Student: The target is a HicB-like antitoxin domain protein from Pseudoramibacter alactolyticus: MSRQYSYPAVFDIHPTFFTITFPDLPIEPIRFAAEEIAESFDHAATVLGNYISESLIFGTPLPEPTPLTDLPLTSAQKGVMITISEVL

The starting antibody Fv, numbered sequentially along each chain, is: VH: EVQLVESGGGLVQPGGSLRLSCVASGLTSSLALTSWVRQAPGKGLEWVSAIMSYGSRTYYSDSVKGRFTISRDSSMNTLYLQMDSLRVEDTAVYFCARLVLEDSEDSNRVTSSTIYWGQGTLVTVSS VL: QSVVTQPPSVSAAPGQKVTISCSGGSFNLGNSRISWYQQLPGTAPKLLIYDNSNRQSGIPDRFSGSKSGTSATLDITGLQTGDEADYYCGTPDFGGKSEVFGGGTKLTVL

Here is the predicted structure of the unmutated complex.
Amino acid sequence: MSRQYSYPAVFDIHPTFFTITFPDLPIEPIRFAAEEIAESFDHAATVLGNYISESLIFGTPLPEPTPLTDLPLTSAQKGVMITISEVL
Amino acid sequence: EVQLVESGGGLVQPGGSLRLSCVASGLTSSLALTSWVRQAPGKGLEWVSAIMSYGSRTYYSDSVKGRFTISRDSSMNTLYLQMDSLRVEDTAVYFCARLVLEDSEDSNRVTSSTIYWGQGTLVTVSS
Amino acid sequence: QSVVTQPPSVSAAPGQKVTISCSGGSFNLGNSRISWYQQLPGTAPKLLIYDNSNRQSGIPDRFSGSKSGTSATLDITGLQTGDEADYYCGTPDFGGKSEVFGGGTKLTVL
């Protein structure tokens, strides 16, 4: 069974676009047009998996994920846990 | 037992191209990174390029970026290095290396690390 | 790209101990995972030590690694003539997405 990694992502919603950030990780915000919502989940998972795999290979520490309930979200923001596996 | 065998080296003129191959046997799961490392005659080791198993992300040293392309086949048994626009300073023995990592259930750190090396293949770039 | 420095050569008699250093200067070895490789003449490198101090399977305990501050060391005790080789330290460079090797140290057993 593959080891799993889970981190919160924050979707920050604007009228014509949205961004996805990972509060626990130094990943640059990912910008999407409003109509790209379906594609955005797979893309965010790929970005997270790439970061985790890179961190393990090159020895960068991975922090503990922040629980969704601890995130200071605004009304324009949605928090989602993204889980990935098979990063090695 | 994991074995790596490089091939494709040879003599080529500056500006020419070569394609190196590295064939693995005895491969286990948990492969993390596959790399090319070169050693010029009488010199030390120089990292050239690598490809991650996850997402097939590729990495290149500044000295080869834009000229060399790393890839692997879909079976993940064969690693390639396409070398274009070759220069005299690219003359070296090219080694294939494979990093196998295991992670811990209890922490965000690696619990074991093994690297396998091939025997090398000689590339000579000369007029 | 960062430079990782090793002494160009070391020597000692059979049965003695040698220490090979690996230092980064401005390169931050303090946060890095250091590996040590042995390269016998005419052969591919062989992993001795990974993650600073973990001995690879099959490597005798007379080879040991450690890291302190901004430098790392490989200690070889009970030197044997078969230990004559070039020794390299290597470390990931996460900022550069690469691996960086030291310049190598030639060990001579007199």
């Amino acid at each position: 069974m593959s080891r799993q990694y889970s981190y919160p992502a924050v979707f920050d919603i604007h009228p014509t676009f949205f961004t996805i950030t990972f509060p626990d990780l130094p990943i640059e915000p990912i910008r999407f047009a409003a109509e790209e919502i379906a594609e955005s989940f797979d893309h965010a998972a790929t970005v997270l998996g790439n970061y985790i795999s890179e961190s393990l290979i090159f020895g960068t520490p991975l922090p503990e994920p922040t629980p969704l309930t601890d995130l200071p979200l605004t009304s324009a923001q949605k928090g989602v846990m993204i889980t990935i596996s098979e990063v090695l | 037992e994991v074995q790596l065998v490089e091939s494709g080296g040879g003599l080529v003129q500056p500006g020419g191209s070569l394609r190196l191959s590295c064939v693995a046997s005895g491969l286990t799961s948990s492969l993390a990174l596959t790399s090319w490392v070169r050693q010029a005659p009488g010199k030390g080791l120089e990292w050239v390029s690598a490809i991650m198993s996850y997402g097939s992300r590729t990495y290149y040293s500044d000295s080869v970026k834009g000229r060399f392309t790393i890839s692997r086949d879909s079976s993940m048994n064969t690693l390639y290095l396409q070398m274009d626009s070759l220069r005299v300073e690219d003359t070296a023995v090219y080694f294939c290396a494979r990093l196998v990592l295991e992670d811990s259930e209890d922490s965000n750190r690696v619990t074991s690390s093994t690297i396998y090396w091939g025997q090398g293949t000689l590339v000579t770039v000369s007029s | 790209q960062s430079v990782v420095t090793q002494p160009p050569s070391v020597s000692a008699a059979p049965g003695q101990k040698v220490t090979i250093s690996c230092s980064g200067g401005s390169f931050n070895l303090g946060n890095s995972r250091i590996s040590w490789y042995q390269q016998l003449p005419g052969t591919a490198p062989k992993l001795l030590i990974y993650d600073n101090s973990n001995r690879q399977s099959g490597i005798p305990d007379r080879f040991s690694g450690s890291k302190s501050g901004t430098s790392a060391t490989l200690d070889i005790t009970g030197l044997q003539t078969g230990d004559e080789a070039d020794y390299y330290c290597g470390t990931p460079d996460f900022g550069g997405k690469s691996e960086v090797f030291g310049g190598g140290t030639k060990l001579t057993v007199l």

Where do they meet?

Tutor: Along the target helix carrying Asn50, Glu54, Ile57 and Phe58, and at nearby loops carrying Arg3 and Leu88. The structures and all effects on binding come from computation, not measurement. The best design so far is our reference.

Student: Heavy-chain Leu31 grazes target Leu88, and Ala32 rests against target Ile57, both from CDR-H1. Would Leu31Phe/Ala32Tyr bind less well?

Tutor: Yes, less well, by prediction. No reliable pose emerges, but two aromatic rings may crowd this spot.

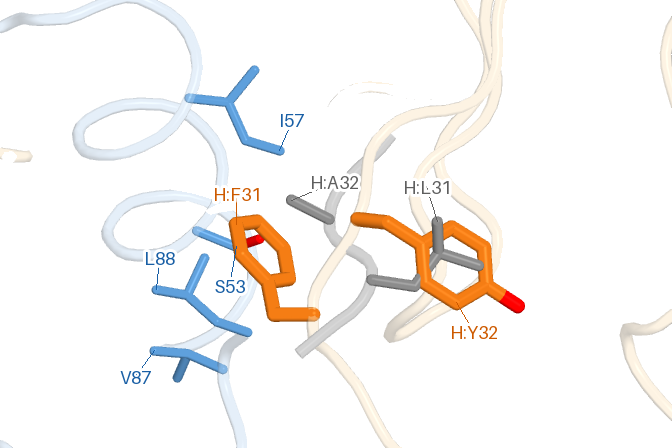
Heavy-chain Leu31Phe/Ala32Tyr overlaid on the reference pose, with old side chains gray, new ones orange, and target Ser53, Ile57, Val87 and Leu88 blue. Here and below, any dashes link polar atoms that lie close in one sampled model; some don't hold up in repeat predictions, and the text doesn't count them.

Student: Heavy-chain Leu101 in CDR-H3 contacts target Ile57 and Leu88; light-chain Ser98 in CDR-L3 brushes target Phe58. Is Leu101Asn/Ser98Asp beneficial?

Tutor: No, it is predicted to be detrimental. The pose is uncertain, though both mutations add polarity beside hydrophobic target residues.

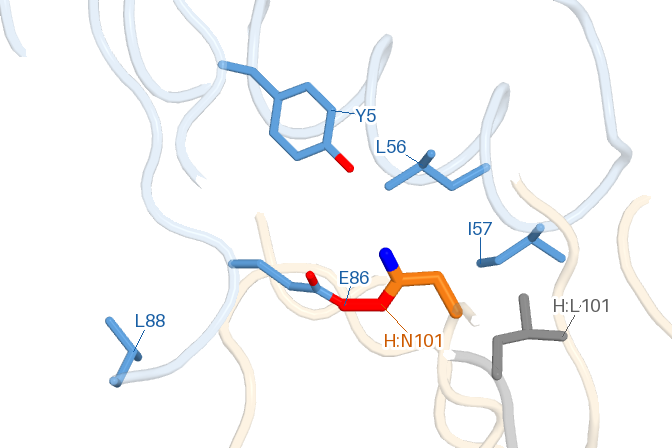
Heavy-chain Leu101Asn near target Leu56, Ile57 and Leu88.

Student: In CDR-H2, heavy-chain Met52 touches target Ser53, Glu54 and Ile57, while Tyr54 covers target Gly49, Asn50, Ser53, Glu86 and Val87. Is Met52Leu/Tyr54Arg an improvement or a liability?

Tutor: A predicted liability, without a dependable pose. Either branching at 52 or losing the ring could disturb the fit.

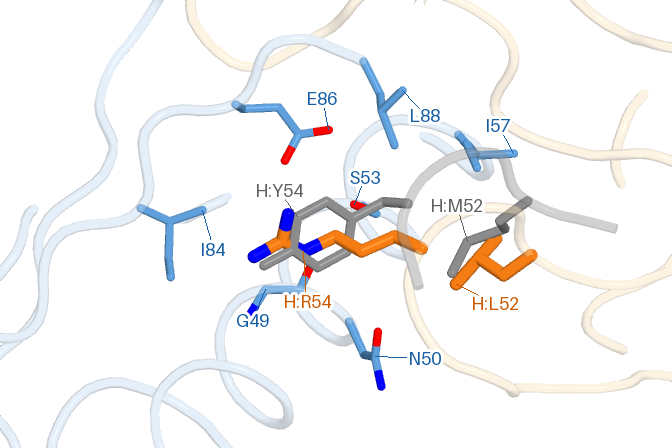
Heavy-chain Met52Leu/Tyr54Arg near target Asn50, Ser53 and Ile57.

Student: Heavy-chain Ser30 just reaches target Leu88. Say we introduce Ser30Ile: gain, loss or no real change?

Tutor: A predicted loss. The pose is unresolved, so contacts cannot explain it; perhaps this position needs something small.

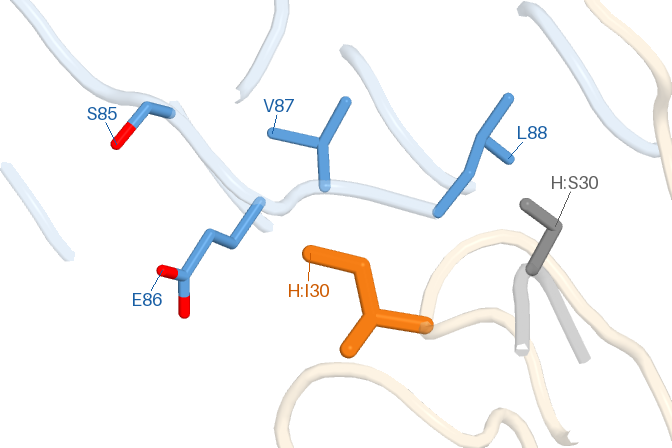
Heavy-chain Ser30Ile overlaid on the reference pose, near target Val87 and Leu88.

Student: Heavy-chain Tyr54 lies against the helix, and Arg57 touches target Asn50 and salt-bridges target Glu54. Does Tyr54Trp/Arg57His improve complementarity?

Tutor: No, modelled binding worsens, with no trustworthy pose. Shorter, mostly neutral histidine probably forfeits the salt bridge, and tryptophan may be too bulky.

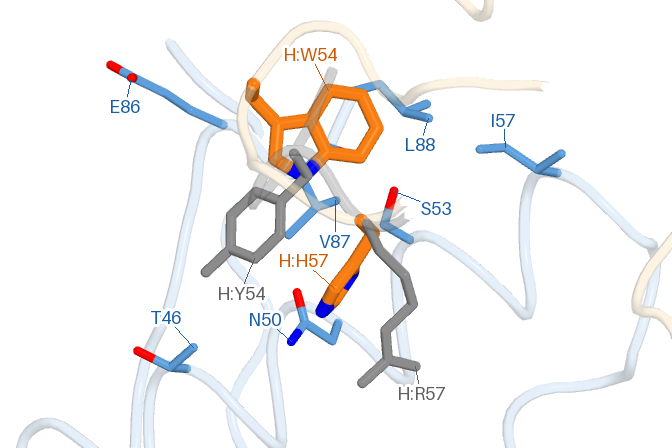
Heavy-chain Tyr54Trp/Arg57His overlaid on the reference pose, near target Asn50, Ser53 and Val87.

Student: Heavy-chain Ser107 has a backbone hydrogen bond with target Arg3. Imagine Ser107Val alongside Tyr54Phe, on that helix-facing ring. How would affinity compare?

Tutor: Lower than the reference, the prediction says. Two hydroxyls disappear, but without a clear pose neither can be singled out.

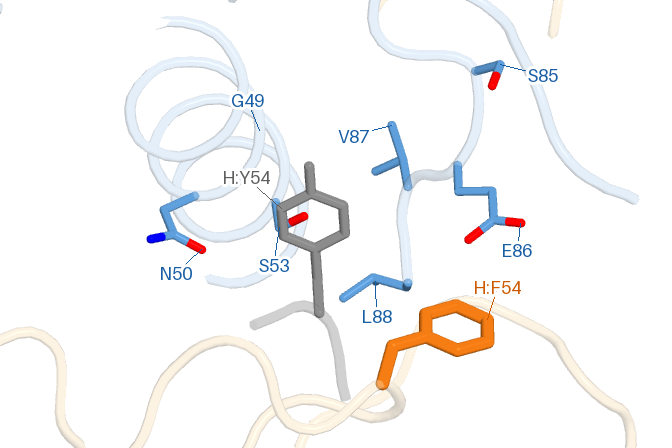
Heavy-chain Tyr54Phe near target Gly49, Asn50 and Ser53.

Student: Heavy-chain Arg57 pairs with target Glu54, and Glu105 skims target Arg3. Would Arg57Asp/Glu105Gln bind less well?

Tutor: Yes, that is the prediction. The pose is doubtful, but aspartate would likely repel the glutamate that arginine attracts.

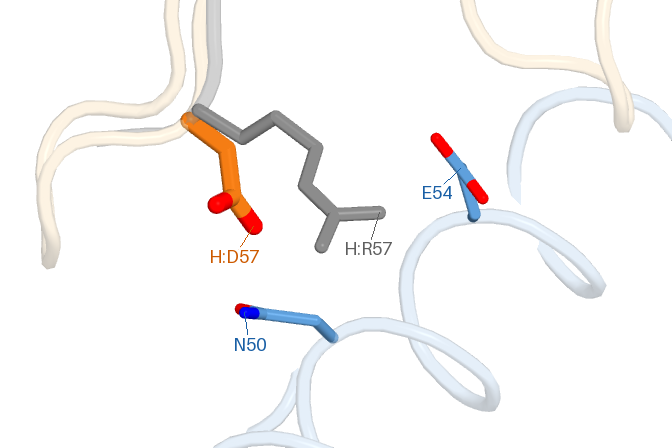
Heavy-chain Arg57Asp overlaid on the reference pose, near target Asn50 and Glu54.

Student: Light-chain Phe94 in CDR-L3 leans on target Glu54, Phe58 and Thr60. Can Phe94Ser be regarded as beneficial?

Tutor: Yes, it is predicted to help, and becomes the reference. Ser94 touches target Phe58 and hydrogen-bonds to it backbone to backbone, and light-chain Lys97 now reaches it too. Removing the ring may let the loop settle closer, although heavy-chain Asp103 and Asn108 lose hydrogen bonds to target Tyr5 and Leu62.

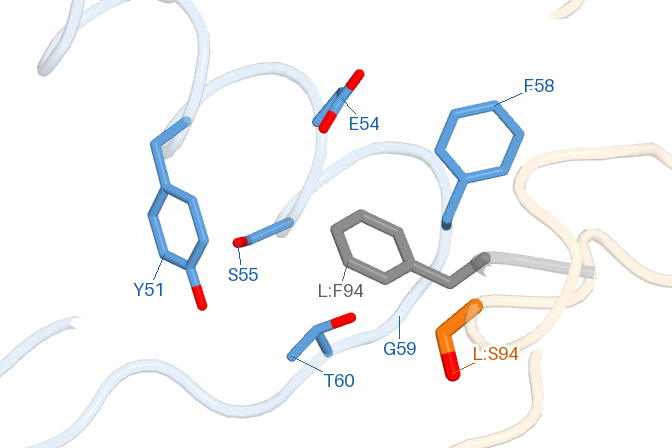
Light-chain Phe94Ser near target Glu54, Phe58 and Thr60.

Student: Heavy-chain Leu31 now contacts target Ser53, Leu56, Ile57 and Leu88, and Tyr54 still covers target Gly49 and Asn50. Does Leu31Val/Tyr54Phe help or hurt?

Tutor: It's a large predicted liability, with no credible pose. Both mutants containing Tyr54Phe fare worse, hinting that the hydroxyl matters, but neither isolates it.

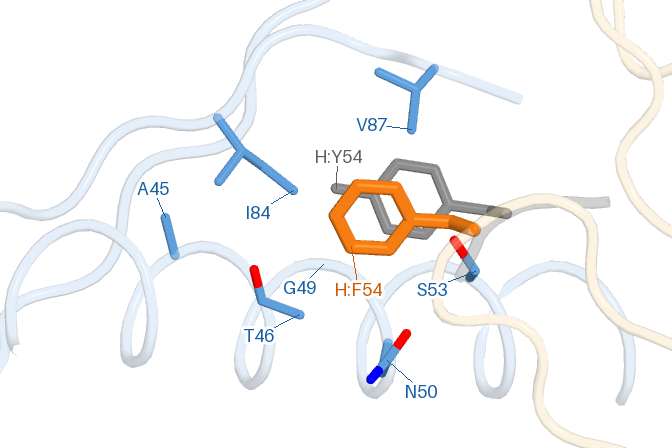
Heavy-chain Tyr54Phe beside target Gly49, Asn50 and Val87.

Student: Heavy-chain Thr111 has no stable target contact; light-chain Pro92 sits against target Phe58. With Thr111Val/Pro92Thr, gain, loss or no change?

Tutor: A predicted gain, and both carry forward. Val111 still makes no lasting contact, while Thr92 keeps touching target Phe58 and hydrogen-bonds to its backbone. Proline cannot donate such a bond, a plausible explanation, though Val111 could contribute indirectly.

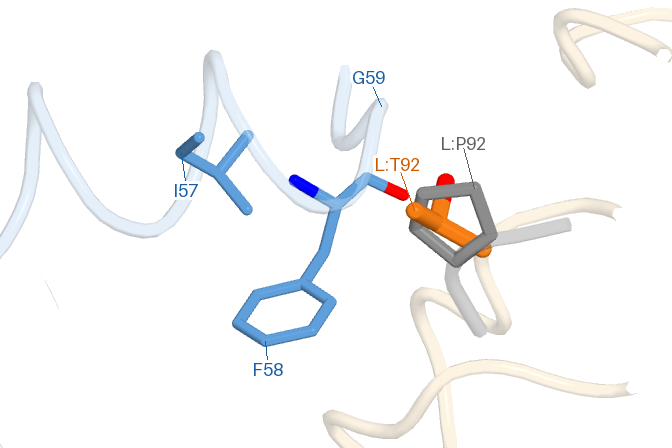
Light-chain Pro92Thr near target Ile57, Phe58 and Gly59.

Student: Heavy-chain Tyr59 hydrogen-bonds to target Glu54 and touches target Phe58; Ser107 holds target Arg3. Does Tyr59Asp/Ser107Trp improve complementarity?

Tutor: No, predicted binding worsens sharply, and no convincing pose forms. Aspartate would bring negative charge toward target Glu54, and tryptophan might distort CDR-H3.

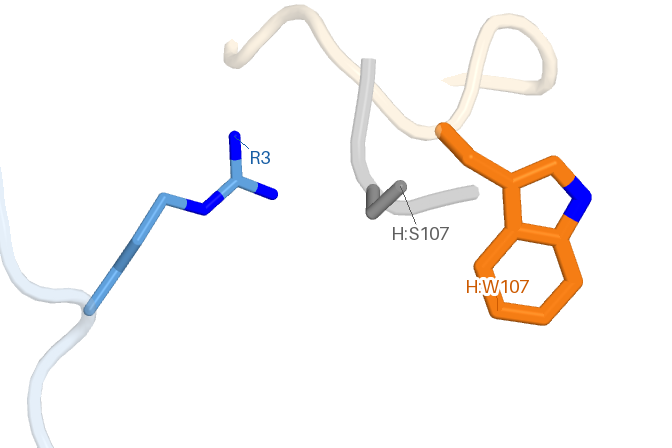
Heavy-chain Ser107Trp overlaid on the reference pose, near target Arg3.

Student: Heavy-chain Leu31 contacts target Ser53, Leu56, Ile57, Val87 and Leu88; light-chain Gly96 has no consistent contact. How would Leu31Ile/Gly96Lys compare in affinity?

Tutor: Higher in the prediction, so this becomes the reference. Neither new residue touches the target steadily. Heavy-chain Ala32 and Leu99 gain contact with target Ile57, and Met52 with target Asn50, while heavy-chain Leu33 loses target Phe58. The loops may be reseating, but the contacts don't reveal which mutation matters.

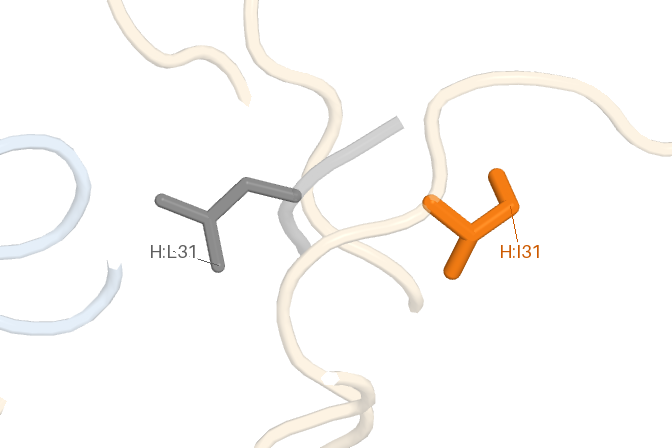
Heavy-chain Leu31Ile with the earlier binder overlaid on the new pose, and no target residue near enough to draw.

Student: Heavy-chain Ser30 grazes target Leu88, and Tyr54 spans the helix and target Glu86 and Val87. Would Ser30Gly/Tyr54Ile bind less well?

Tutor: No, about as well by prediction, and the reference stays. Gly30 brushes target Val87 and Leu88, and Ile54 only skims target Asn50. Heavy-chain Ile31 picks up target Ser53, Ile57 and Glu86, possibly compensating for the lost ring.

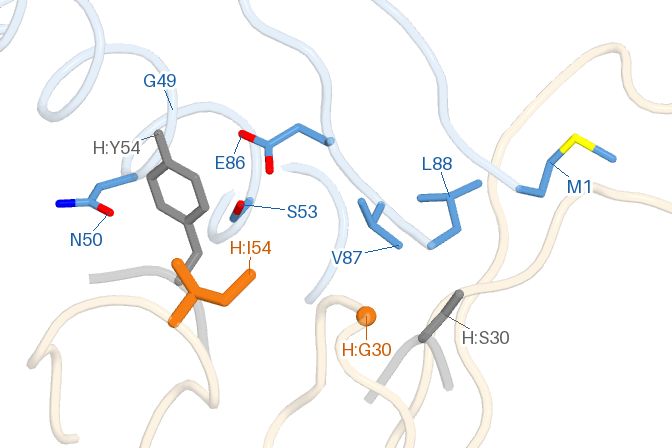
Heavy-chain Ser30Gly/Tyr54Ile near target Asn50, Val87 and Leu88.

Student: Heavy-chain Val110 contacts target Arg3 and Leu56. Is Val110Leu beneficial when paired with Tyr54Ile, replacing that same ring?

Tutor: No, it is predicted to be detrimental. Ile54 makes only glancing contacts, and Leu110 trades target Leu56 for Leu88. Heavy-chain Leu101 loses target Ile57, and Ser107 its bond with target Arg3. CDR-H3 may be displaced, with little offsetting the missing ring.

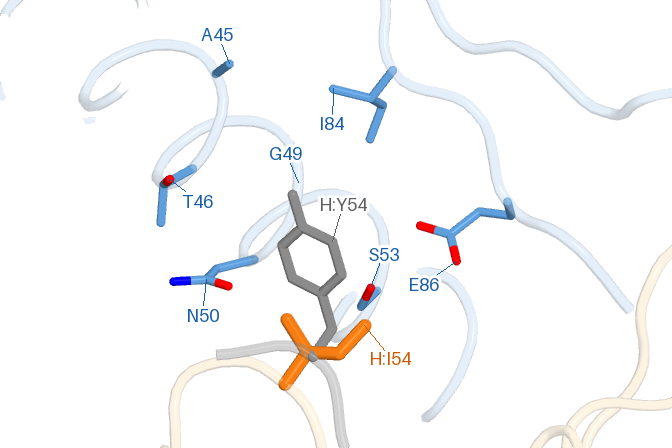
Heavy-chain Tyr54Ile near target Gly49, Asn50 and Ser53.

Student: Heavy-chain Met52 now touches target Asn50, Ser53, Glu54 and Ile57. Is Met52Leu alone an improvement or a liability?

Tutor: A predicted liability. Leu52 retains only target Glu54 and Ile57, and heavy-chain Ala32, Tyr54 and Val110 also lose contacts, although Ile31 gains some. Flexible, unbranched methionine probably follows the helix better, consistent with Met52Leu/Tyr54Arg.

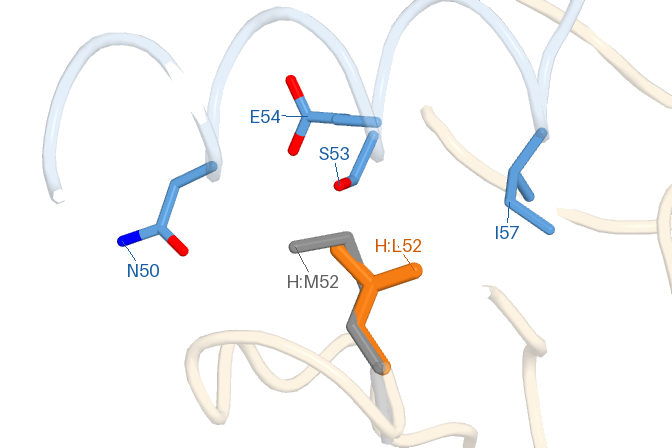
Heavy-chain Met52Leu near target Asn50, Ser53, Glu54 and Ile57.

Student: Heavy-chain Tyr59 bonds to target Glu54 and touches target Phe58, which light-chain Ser98 brushes. Say we introduce Tyr59Trp/Ser98Tyr: gain, loss or no change?

Tutor: A large predicted loss. Trp59 touches both target residues but lacks the hydrogen bond, while Tyr98 still only brushes target Phe58. Heavy-chain Asp103 also loses a salt bridge with target Arg3. Both replacements of Tyr59 remove its hydroxyl, which may matter, though neither comes alone.

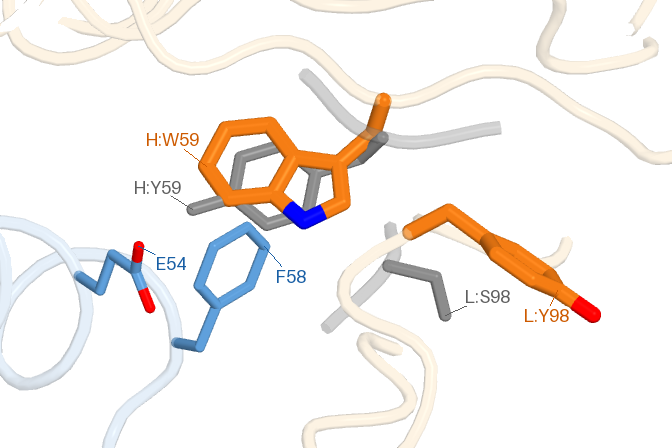
Heavy-chain Tyr59Trp and light-chain Ser98Tyr near target Glu54 and Phe58.

Student: Which design comes out best?

Tutor: The one with heavy-chain Leu31Ile/Thr111Val and light-chain Pro92Thr/Phe94Ser/Gly96Lys. It is predicted to bind far better than the start, with moderate confidence in its interface: VH: EVQLVESGGGLVQPGGSLRLSCVASGLTSSIALTSWVRQAPGKGLEWVSAIMSYGSRTYYSDSVKGRFTISRDSSMNTLYLQMDSLRVEDTAVYFCARLVLEDSEDSNRVVSSTIYWGQGTLVTVSS VL: QSVVTQPPSVSAAPGQKVTISCSGGSFNLGNSRISWYQQLPGTAPKLLIYDNSNRQSGIPDRFSGSKSGTSATLDITGLQTGDEADYYCGTTDSGKKSEVFGGGTKLTVL

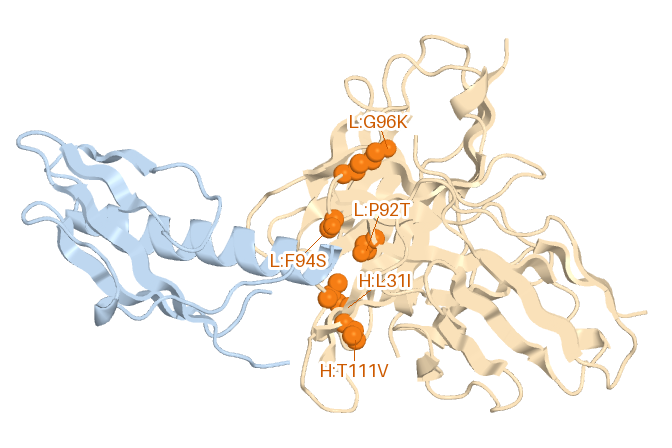
The final complex, target pale blue and binder pale orange, with side chains differing from the start as orange spheres.

Student: What does this target want from a binder?

Tutor: The predictions favor hydrophobic side chains around target Ile57, from heavy-chain Ala32, Leu33, Leu99 and Leu101, and flexible Met52 along the helix. Target Glu54 suits a positive charge and a hydroxyl, supplied by heavy-chain Arg57 and Tyr59. Heavy-chain Tyr54 gives broad coverage, though isoleucine is tolerated alongside Gly30. Target Arg3 pairs with acidic heavy-chain Asp103 and the backbone of Ser107.

Around target Phe58, they favor small polar residues, light-chain Thr92 and Ser94, with Thr92 and light-chain Arg33 bonding to the target's exposed backbone at the helix end.

They disfavor leucine at heavy-chain 52, isoleucine at heavy-chain 30 and phenylalanine at light-chain 94. Less certainly, since these mutations come in pairs, they argue against acids facing target Glu54, polar residues at heavy-chain 101, and added aromatic bulk in CDR-H1 or at heavy-chain 59.